The target is a CENP-V/GFA domain-containing protein from Pseudomonadota: MGGAALMPMTAILHGSCHCGRLRIAFDTGVALADFAPRACDCAFCRKHGAAYISDPAGRLTVIADEGALKRYRQGSHTADFLICGECGVLVAVTFEDDGRRFGAVNAGCLDEASVFAAAVNASPQSLTAEQKVLRWRQLWIPDVVFEFSPR

The starting design is a 92-residue minibinder: HRNASGMSESNRRLARYLLERIERILQRREAAGANGADASDRRRIARALERLREFVADDPELLAMVRRFLKKVDTGSVSELLRMVREILRHV

Predicted complex (target, then binder):
Amino acid sequence: MGGAALMPMTAILHGSCHCGRLRIAFDTGVALADFAPRACDCAFCRKHGAAYISDPAGRLTVIADEGALKRYRQGSHTADFLICGECGVLVAVTFEDDGRRFGAVNAGCLDEASVFAAAVNASPQSLTAEQKVLRWRQLWIPDVVFEFSPR
Amino acid sequence: HRNASGMSESNRRLARYLLERIERILQRREAAGANGADASDRRRIARALERLREFVADDPELLAMVRRFLKKVDTGSVSELLRMVREILRHV
């Protein structure tokens, strides 16, 4: 495959919640067709229909209007689920460790979602808290930045 | 489990994964006839190399090779960078 398959696959991926007040930009070097979202089988993620993608060498920017970002913790209370406070859509999950923020994107929130590979089931709830942290540090986006818009 | 260099098996797999990604970026640029990687490709390669530096930290020879690559990423030709990534891959 020549140059056509190479160019769009390395662009910044954009997405948002439903109302647009919570937005994401995911800079990744992964070819889009190589993403197989990981459908988490825990009760919270199932209720949201969440399936995550990440890139261990990527960067995620989360852009939020004032008041739009709500954080929810569950389970081991070590990761934040990022939810729009207006429309309720879950866009990403993050974890902070030693001054560094890691994250994964809810793939359905990305404009390019239709070109990803089929989702695969994931059962991270069977891991200990320590095992989850090791998994996140290895798999998740290692650079997550928040940008907040004033009113 | 660590190998003889002290690098864990999971870190070895991730290092190989990132190196192979860098190689694919550079191969596509070479096939397209580009003289050098553009700024977007260079940025993505640099991020992968910084992450790779973490995964190979316990192997001084690999770490030195990765650091040399980082110094060249902004100025090296596609051919030069491709030779560098392939050399590192032979040692992983």

The site spans target strands around D27 and R100, a loop carrying D55 and P56, and a helix carrying R137 and Q138. The binder meets it with its first two helices. Every structure and outcome here is computed, with no measured affinity behind it. Each variant is built on, and compared with, the best design so far: the incumbent.

## Mutations at 14, 28, 47 and 54

Binder L14 packs against target Q138, R28 grazes L6, and R47 and E54 form salt bridges with D27 and R100. What do L14→V, R28→M, R47→K and E54→F do to complex formation?

It is predicted to be strongly disfavoured, with no reliable docking. Losing E54's charge may contribute, but the mutations cannot be judged separately.

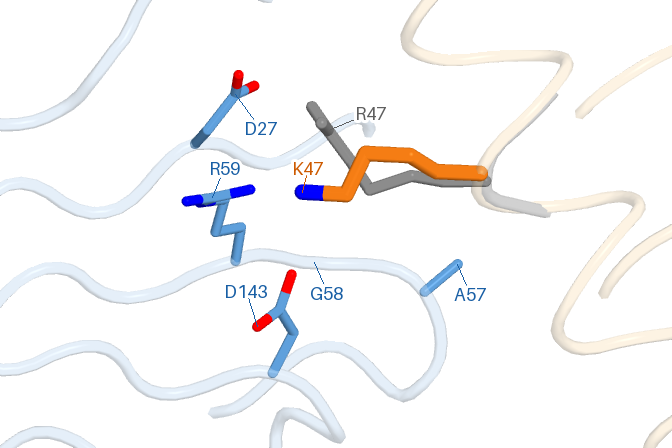
R47→K near target D27 and R59, overlaid on the incumbent's pose, with the old side chain grey, the new one orange and the target blue. Throughout, dashed lines are the polar contacts of just the one model drawn; only those that persist from model to model count as bonds in the text.

## Alanine at 51

Binder R51 hydrogen-bonds to the backbone of target P56 and R137 and rests against P56 and P142, close to the like-charged R100. With R51→A, would the complex be more or less stable?

Much less stable, in the prediction, and no convincing pose emerges. Arginine's reach and hydrogen bonds, which alanine lacks, apparently outweigh any repulsion from R100.

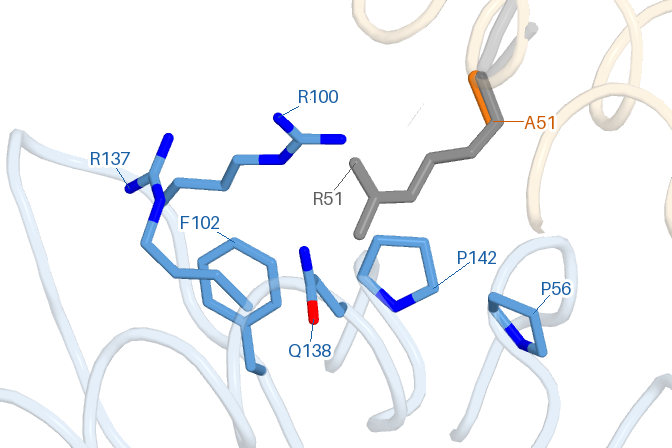
R51→A overlaid on the incumbent's pose, near target P56, R100, R137 and P142.

## Mutations at 11, 17, 21 and 58

Binder N11 brushes target Q138, Y17 lies against P56, R21 pairs with D55, and D58 has no lasting contact. Does a variant with N11→D, Y17→R, R21→N and D58→G keep, gain or lose binding?

It is expected to keep it, and the incumbent stays. R17 only skims L139, N21 packs against V30, and binder S10 loses its hydrogen bond to Q138. Gains elsewhere, including a salt bridge from binder R24 to target D34, may offset the losses.

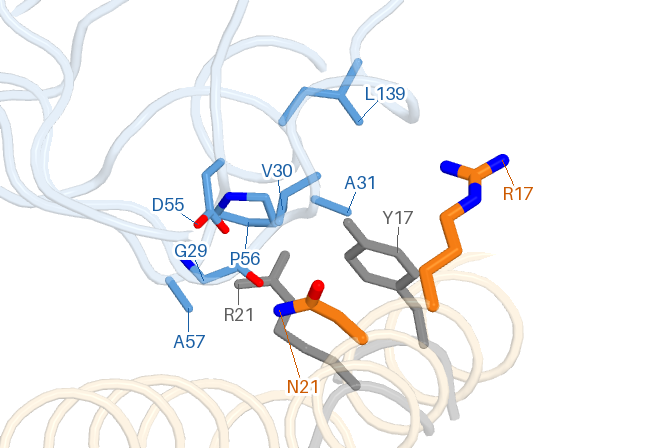
R21→N and Y17→R near target V30, D55, P56 and L139.

## Methionine at 54

E54→M replaces the binder glutamate that pairs with target R100. Is it true that this would impair recognition?

True: predicted recognition suffers badly, leaving no dependable pose. Methionine has similar reach but no charge, which suggests that the salt bridge is what matters.

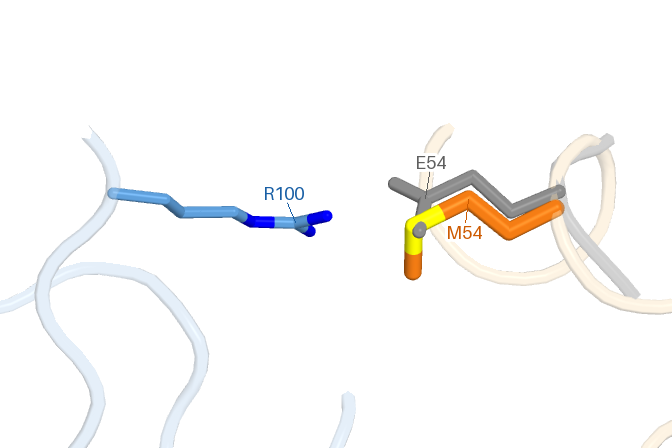
E54→M beside target R100, overlaid on the incumbent's pose.

## Mutations at 28 and 43

Binder R28 lightly touches target L6, while R43 forms a salt bridge with D27. Would R28→I with R43→H compromise the binder's hold?

Yes, severely, by prediction; the binder finds no clear placement. Histidine is shorter than arginine and mostly neutral, so it probably suits D27 poorly, though R28→I may share the blame.

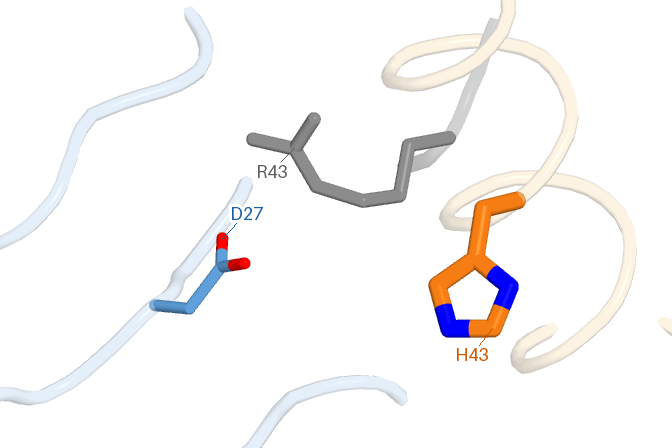
R43→H beside target D27.

## Alanine at 53

Binder R53, in the second helix, makes no sustained contact with the target. How does R53→A affect complex formation?

It is predicted to leave it essentially unaffected, so the incumbent remains. A53 makes no contact either, and this position seems to contribute little to the interface.

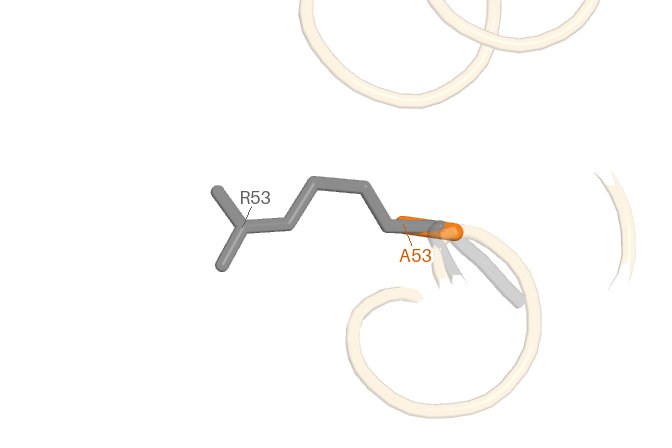
R53→A, with no target residue near enough to draw.

## Valine at 25

Binder I25, in the first helix, has no steady partner on the target. Would I25→V make the complex more or less stable?

More stable, as modelled, and this variant becomes the incumbent. V25 also stays clear of the target. Elsewhere, binder F55 now packs against Q138, while R44 loses a hydrogen bond to the T28 backbone. The contacts do not readily explain the gain.

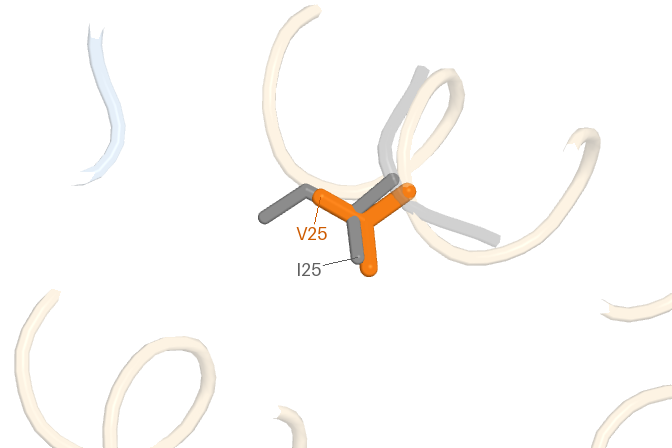
I25→V, with no target residue close enough to show.

## Histidine at 14

Binder L14 sits against target Q138. Is the L14→H variant likely to keep, gain or lose binding?

It is predicted to lose a great deal, with no trustworthy pose. A flat, polar ring probably cannot reproduce the fit of leucine's branched hydrocarbon.

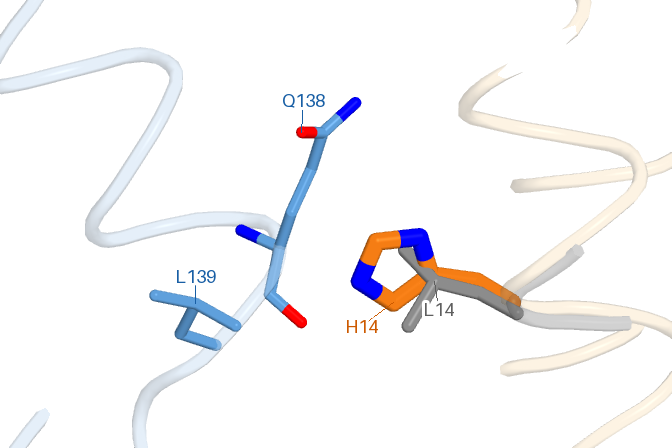
L14→H near target Q138 and L139.

## Mutations at 10 and 51

Binder S10 hydrogen-bonds to target Q138, and R51 reaches the backbone of P56 and R137 while packing against P56, A57 and P142. Would S10→A with R51→V impair recognition?

Yes, the predicted impairment is large, and docking becomes uncertain. Neither new side chain can hydrogen-bond. The earlier alanine result makes R51 the likelier culprit, without clearing S10→A.

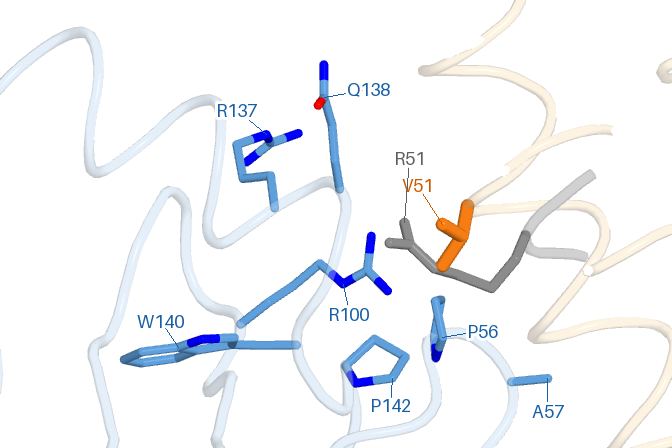
R51→V near target P56, A57, R137 and P142.

## Mutations at 21, 44, 53 and 91

Binder R21 touches target G29 and pairs with D55, while R44 contacts T10 and pairs with D27. R53 and H91 have no steady contacts. Would R21→N, R44→Y, R53→A and H91→Y compromise the hold?

Unlikely; the predicted hold tightens, and all four mutations enter the new incumbent. The pose shifts. Y44 lies across target T10, T28, G29, D55 and A57 and hydrogen-bonds to D55, while N21 only brushes V30 and D55. A53 and Y91 stay out of contact.

Binder L18 now meets P56, V25 meets G29, and R28 bonds to the M9 backbone, although R51 stops packing against P56 and A57. Tyrosine's broad ring and polar tip plausibly drive the gain, but this variant does not isolate them.

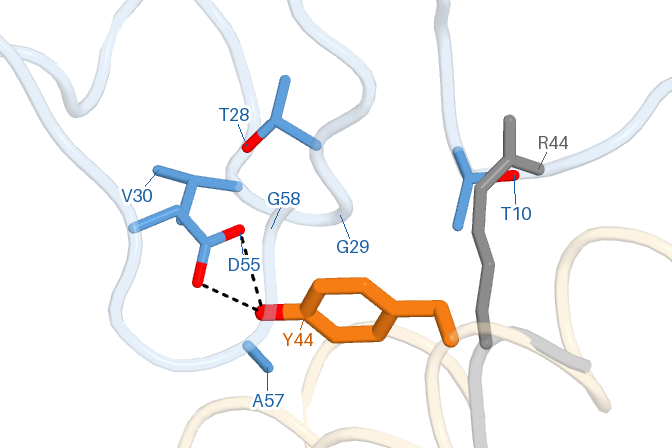
R44→Y among target T10, T28, G29, D55 and A57.

## Mutations at 14, 29, 44 and 54

Binder L14 contacts target Q138, R29 bonds to the backbone of A5, L6 and M7, Y44 fills its patch beside D55, and E54 pairs with R100. What happens to complex formation with L14→Y, R29→H, Y44→W and E54→S?

It is predicted to be heavily disfavoured, without a credible pose. Losing E54's charge could suffice, as it did with methionine, so this says little about tryptophan at 44.

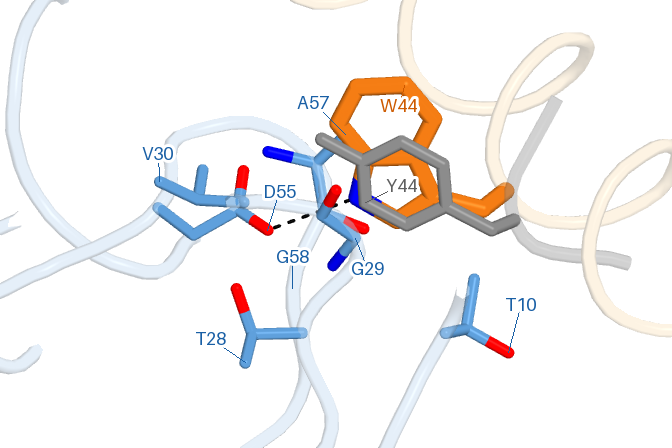
Y44→W near target T10, T28, G29 and D55.

## Mutations at 17 and 41

Binder Y17 rests on target P56. D41 packs against P8 and M9 and hydrogen-bonds to M9 and T10. With Y17→F and D41→N, is the complex more or less stable?

Less stable, according to the prediction. F17 still meets P56, but N41 keeps only a hydrogen bond to T10. Binder V25 loses G29, and R28 loses its backbone bonds to M9 and G29. Looser contact around M9 may be responsible, though either mutation could cause it.

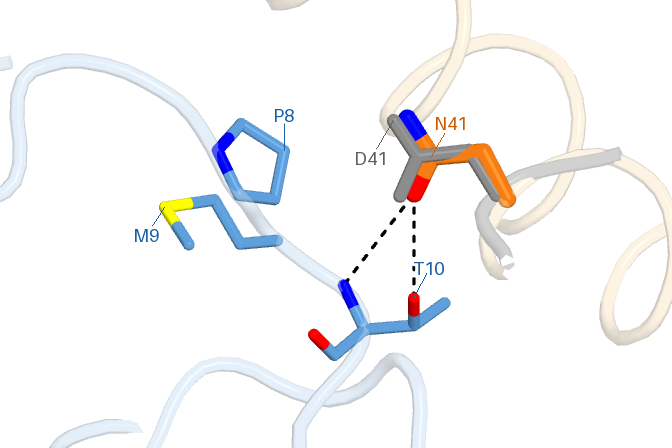
D41→N beside target P8, M9 and T10.

## Mutations at 28, 34, 38 and 47

Binder R28 bonds to the backbone of target M9 and G29, and A34 and D38 touch A5 and P8. R47 pairs with D27 and bonds to the A57 backbone. Do R28→N, A34→F, D38→A and R47→I keep, gain or lose binding?

A large loss is expected, with no settled pose. Removing both long, hydrogen-bonding arginines is a plausible cause, although the loop mutations may also matter.

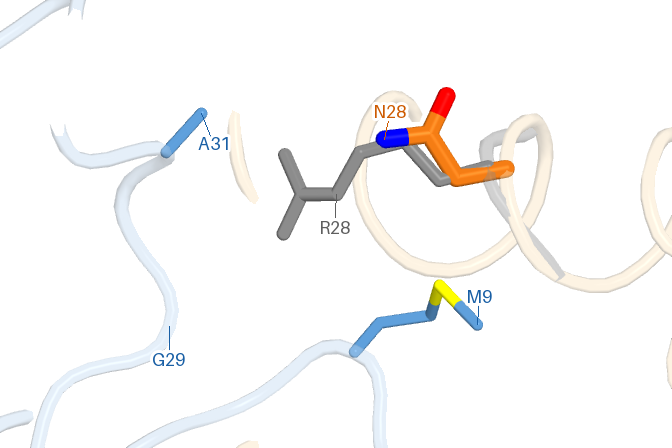
R28→N near target M9, G29 and A31, overlaid on the incumbent's pose.

## Phenylalanine at 44

Binder Y44 covers the patch around target T28 and G29 and hydrogen-bonds to D55. Is it true that Y44→F, which removes only the hydroxyl, impairs recognition?

True, predicted recognition weakens. The ring still packs against T10, T28, G29 and A57, but contact with D55 disappears, and binder V25, R29 and D38 lose contacts too. The hydroxyl evidently matters, perhaps by anchoring the whole pose.

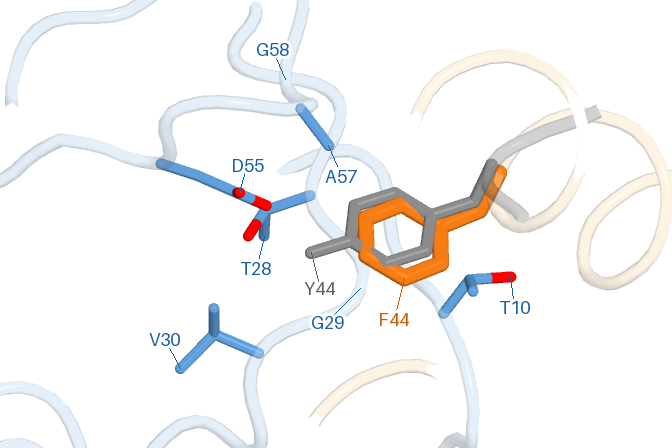
Y44→F among target T10, T28, G29, D55 and A57.

## Mutations at 18, 29, 48 and 55

Binder L18 packs against target P56, R29 holds the backbone from A5 to M7, A48 grazes A57, and F55 meets Q138. Would L18→I, R29→E, A48→L and F55→R compromise the hold?

Very likely: the modelled hold is far weaker, and no firm pose is found. Glutamate cannot donate arginine's hydrogen bonds, and leucine may crowd A57, but no single cause can be assigned.

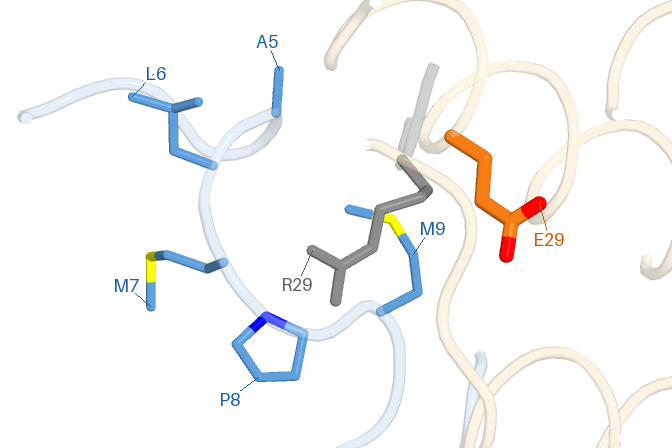
R29→E near target A5, L6, M7 and M9.

## Mutations at 14 and 41

Binder L14 leans on target Q138, while D41 touches P8 and hydrogen-bonds to M9 and T10. How do L14→I and D41→Y affect complex formation?

It is predicted to be favoured, and both mutations pass into the new incumbent. I14 keeps the Q138 contact, and Y41 packs against M9, giving up aspartate's hydrogen bonds. Binder V25 also reaches M9 and R28 bonds to the P8 backbone, while R29 and D38 lose contacts.

Hydrophobic packing around the methionine may more than repay the lost bonds, which asparagine could not offer to the same degree. Still, L14→I may share the credit.

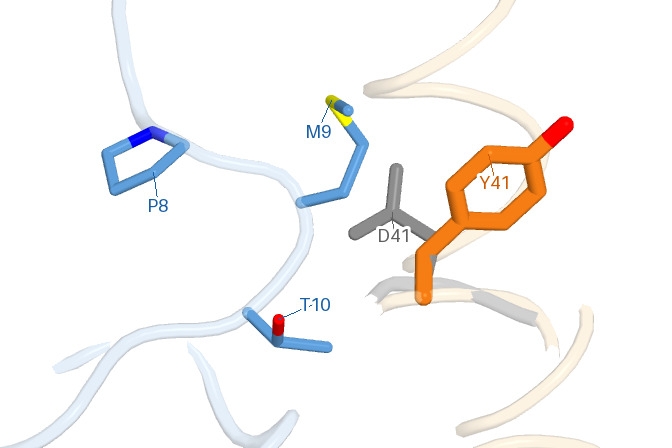
D41→Y beside target P8, M9 and T10.

## Mutations at 10, 17, 21 and 44

Binder S10 bonds to target Q138, Y17 lies on P56, N21 skims V30, and Y44 occupies its patch at D55. Would S10→N, Y17→I, N21→E and Y44→Q leave the complex more or less stable?

Far less stable, as computed, with no reliable placement. Glutamine lacks Y44's ring, and E21 could bring a negative charge near D55. Either might contribute, as might the other mutations.

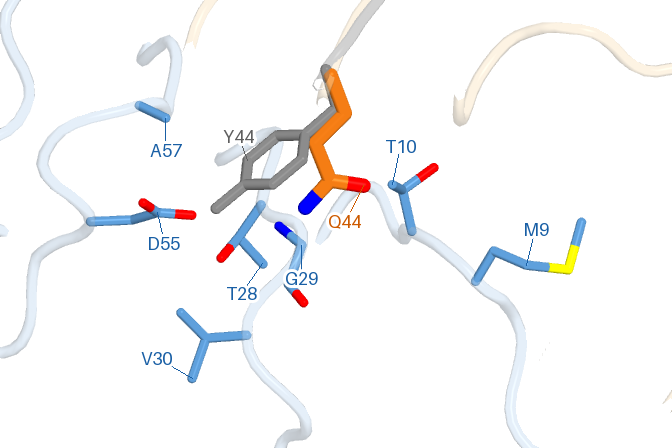
Y44→Q near target T10, T28, G29 and D55, overlaid on the incumbent's pose.

## Mutations at 10, 21, 41 and 71

Binder S10 hydrogen-bonds to target Q138, N21 brushes V30, Y41 packs against M9, and K71 has no steady contact. Does a variant with S10→D, N21→L, Y41→Q and K71→A keep, gain or lose binding?

It is expected to lose some, so the incumbent stands. D10 merely grazes L134 and Q138, and L21 makes only light contact. Q41 still meets M9, but binder R28 loses its bond to the P8 backbone. The missing hydrogen bonds and the absent ring may all count.

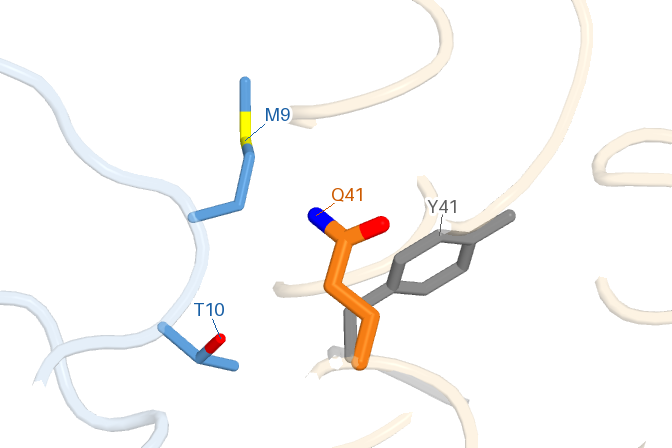
Y41→Q beside target M9 and T10.

## What this target wants

The best design carries L14→I, R21→N, I25→V, D41→Y, R44→Y, R53→A and H91→Y, and is predicted to bind far better than the start: HRNASGMSESNRRIARYLLENIERVLQRREAAGANGADASYRRYIARALERLAEFVADDPELLAMVRRFLKKVDTGSVSELLRMVREILRYV

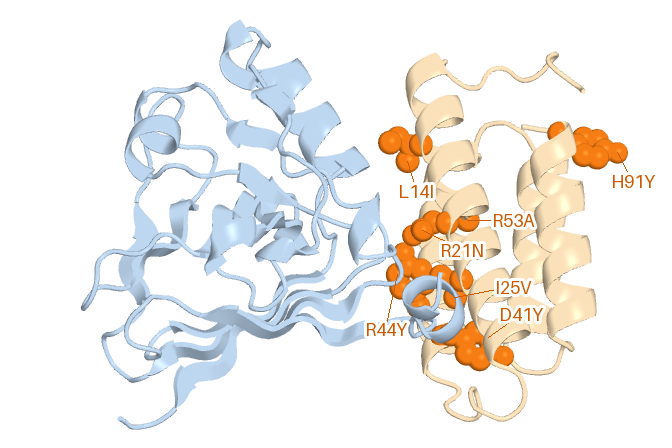
The final complex, with the target pale blue, the binder pale orange and side chains that differ from the start as orange spheres.

The clearest preferences lie in the binder's second helix. The predictions favour tyrosine at 44, with its ring over target T28 and G29 and its hydroxyl on D55. They favour arginine at 51, reaching the backbone of P56 and R137, and glutamate at 54, facing R100. Binder R47 and F55 also contact D27 and Q138, though neither is tested alone.

In the first helix, the predictions favour leucine or isoleucine at 14 against target Q138, with S10 and N11 hydrogen-bonding alongside. Binder Y17 and L18 cover P56. Around target M9, the preferred arrangement combines packing from binder V25 and Y41 with backbone hydrogen bonds from R28. Positions 21 and 53 appear more forgiving.

The predictions argue against shortening R51, neutralising E54, removing Y44's hydroxyl or putting histidine at 14. Each of these changes, made alone, weakens the modelled complex.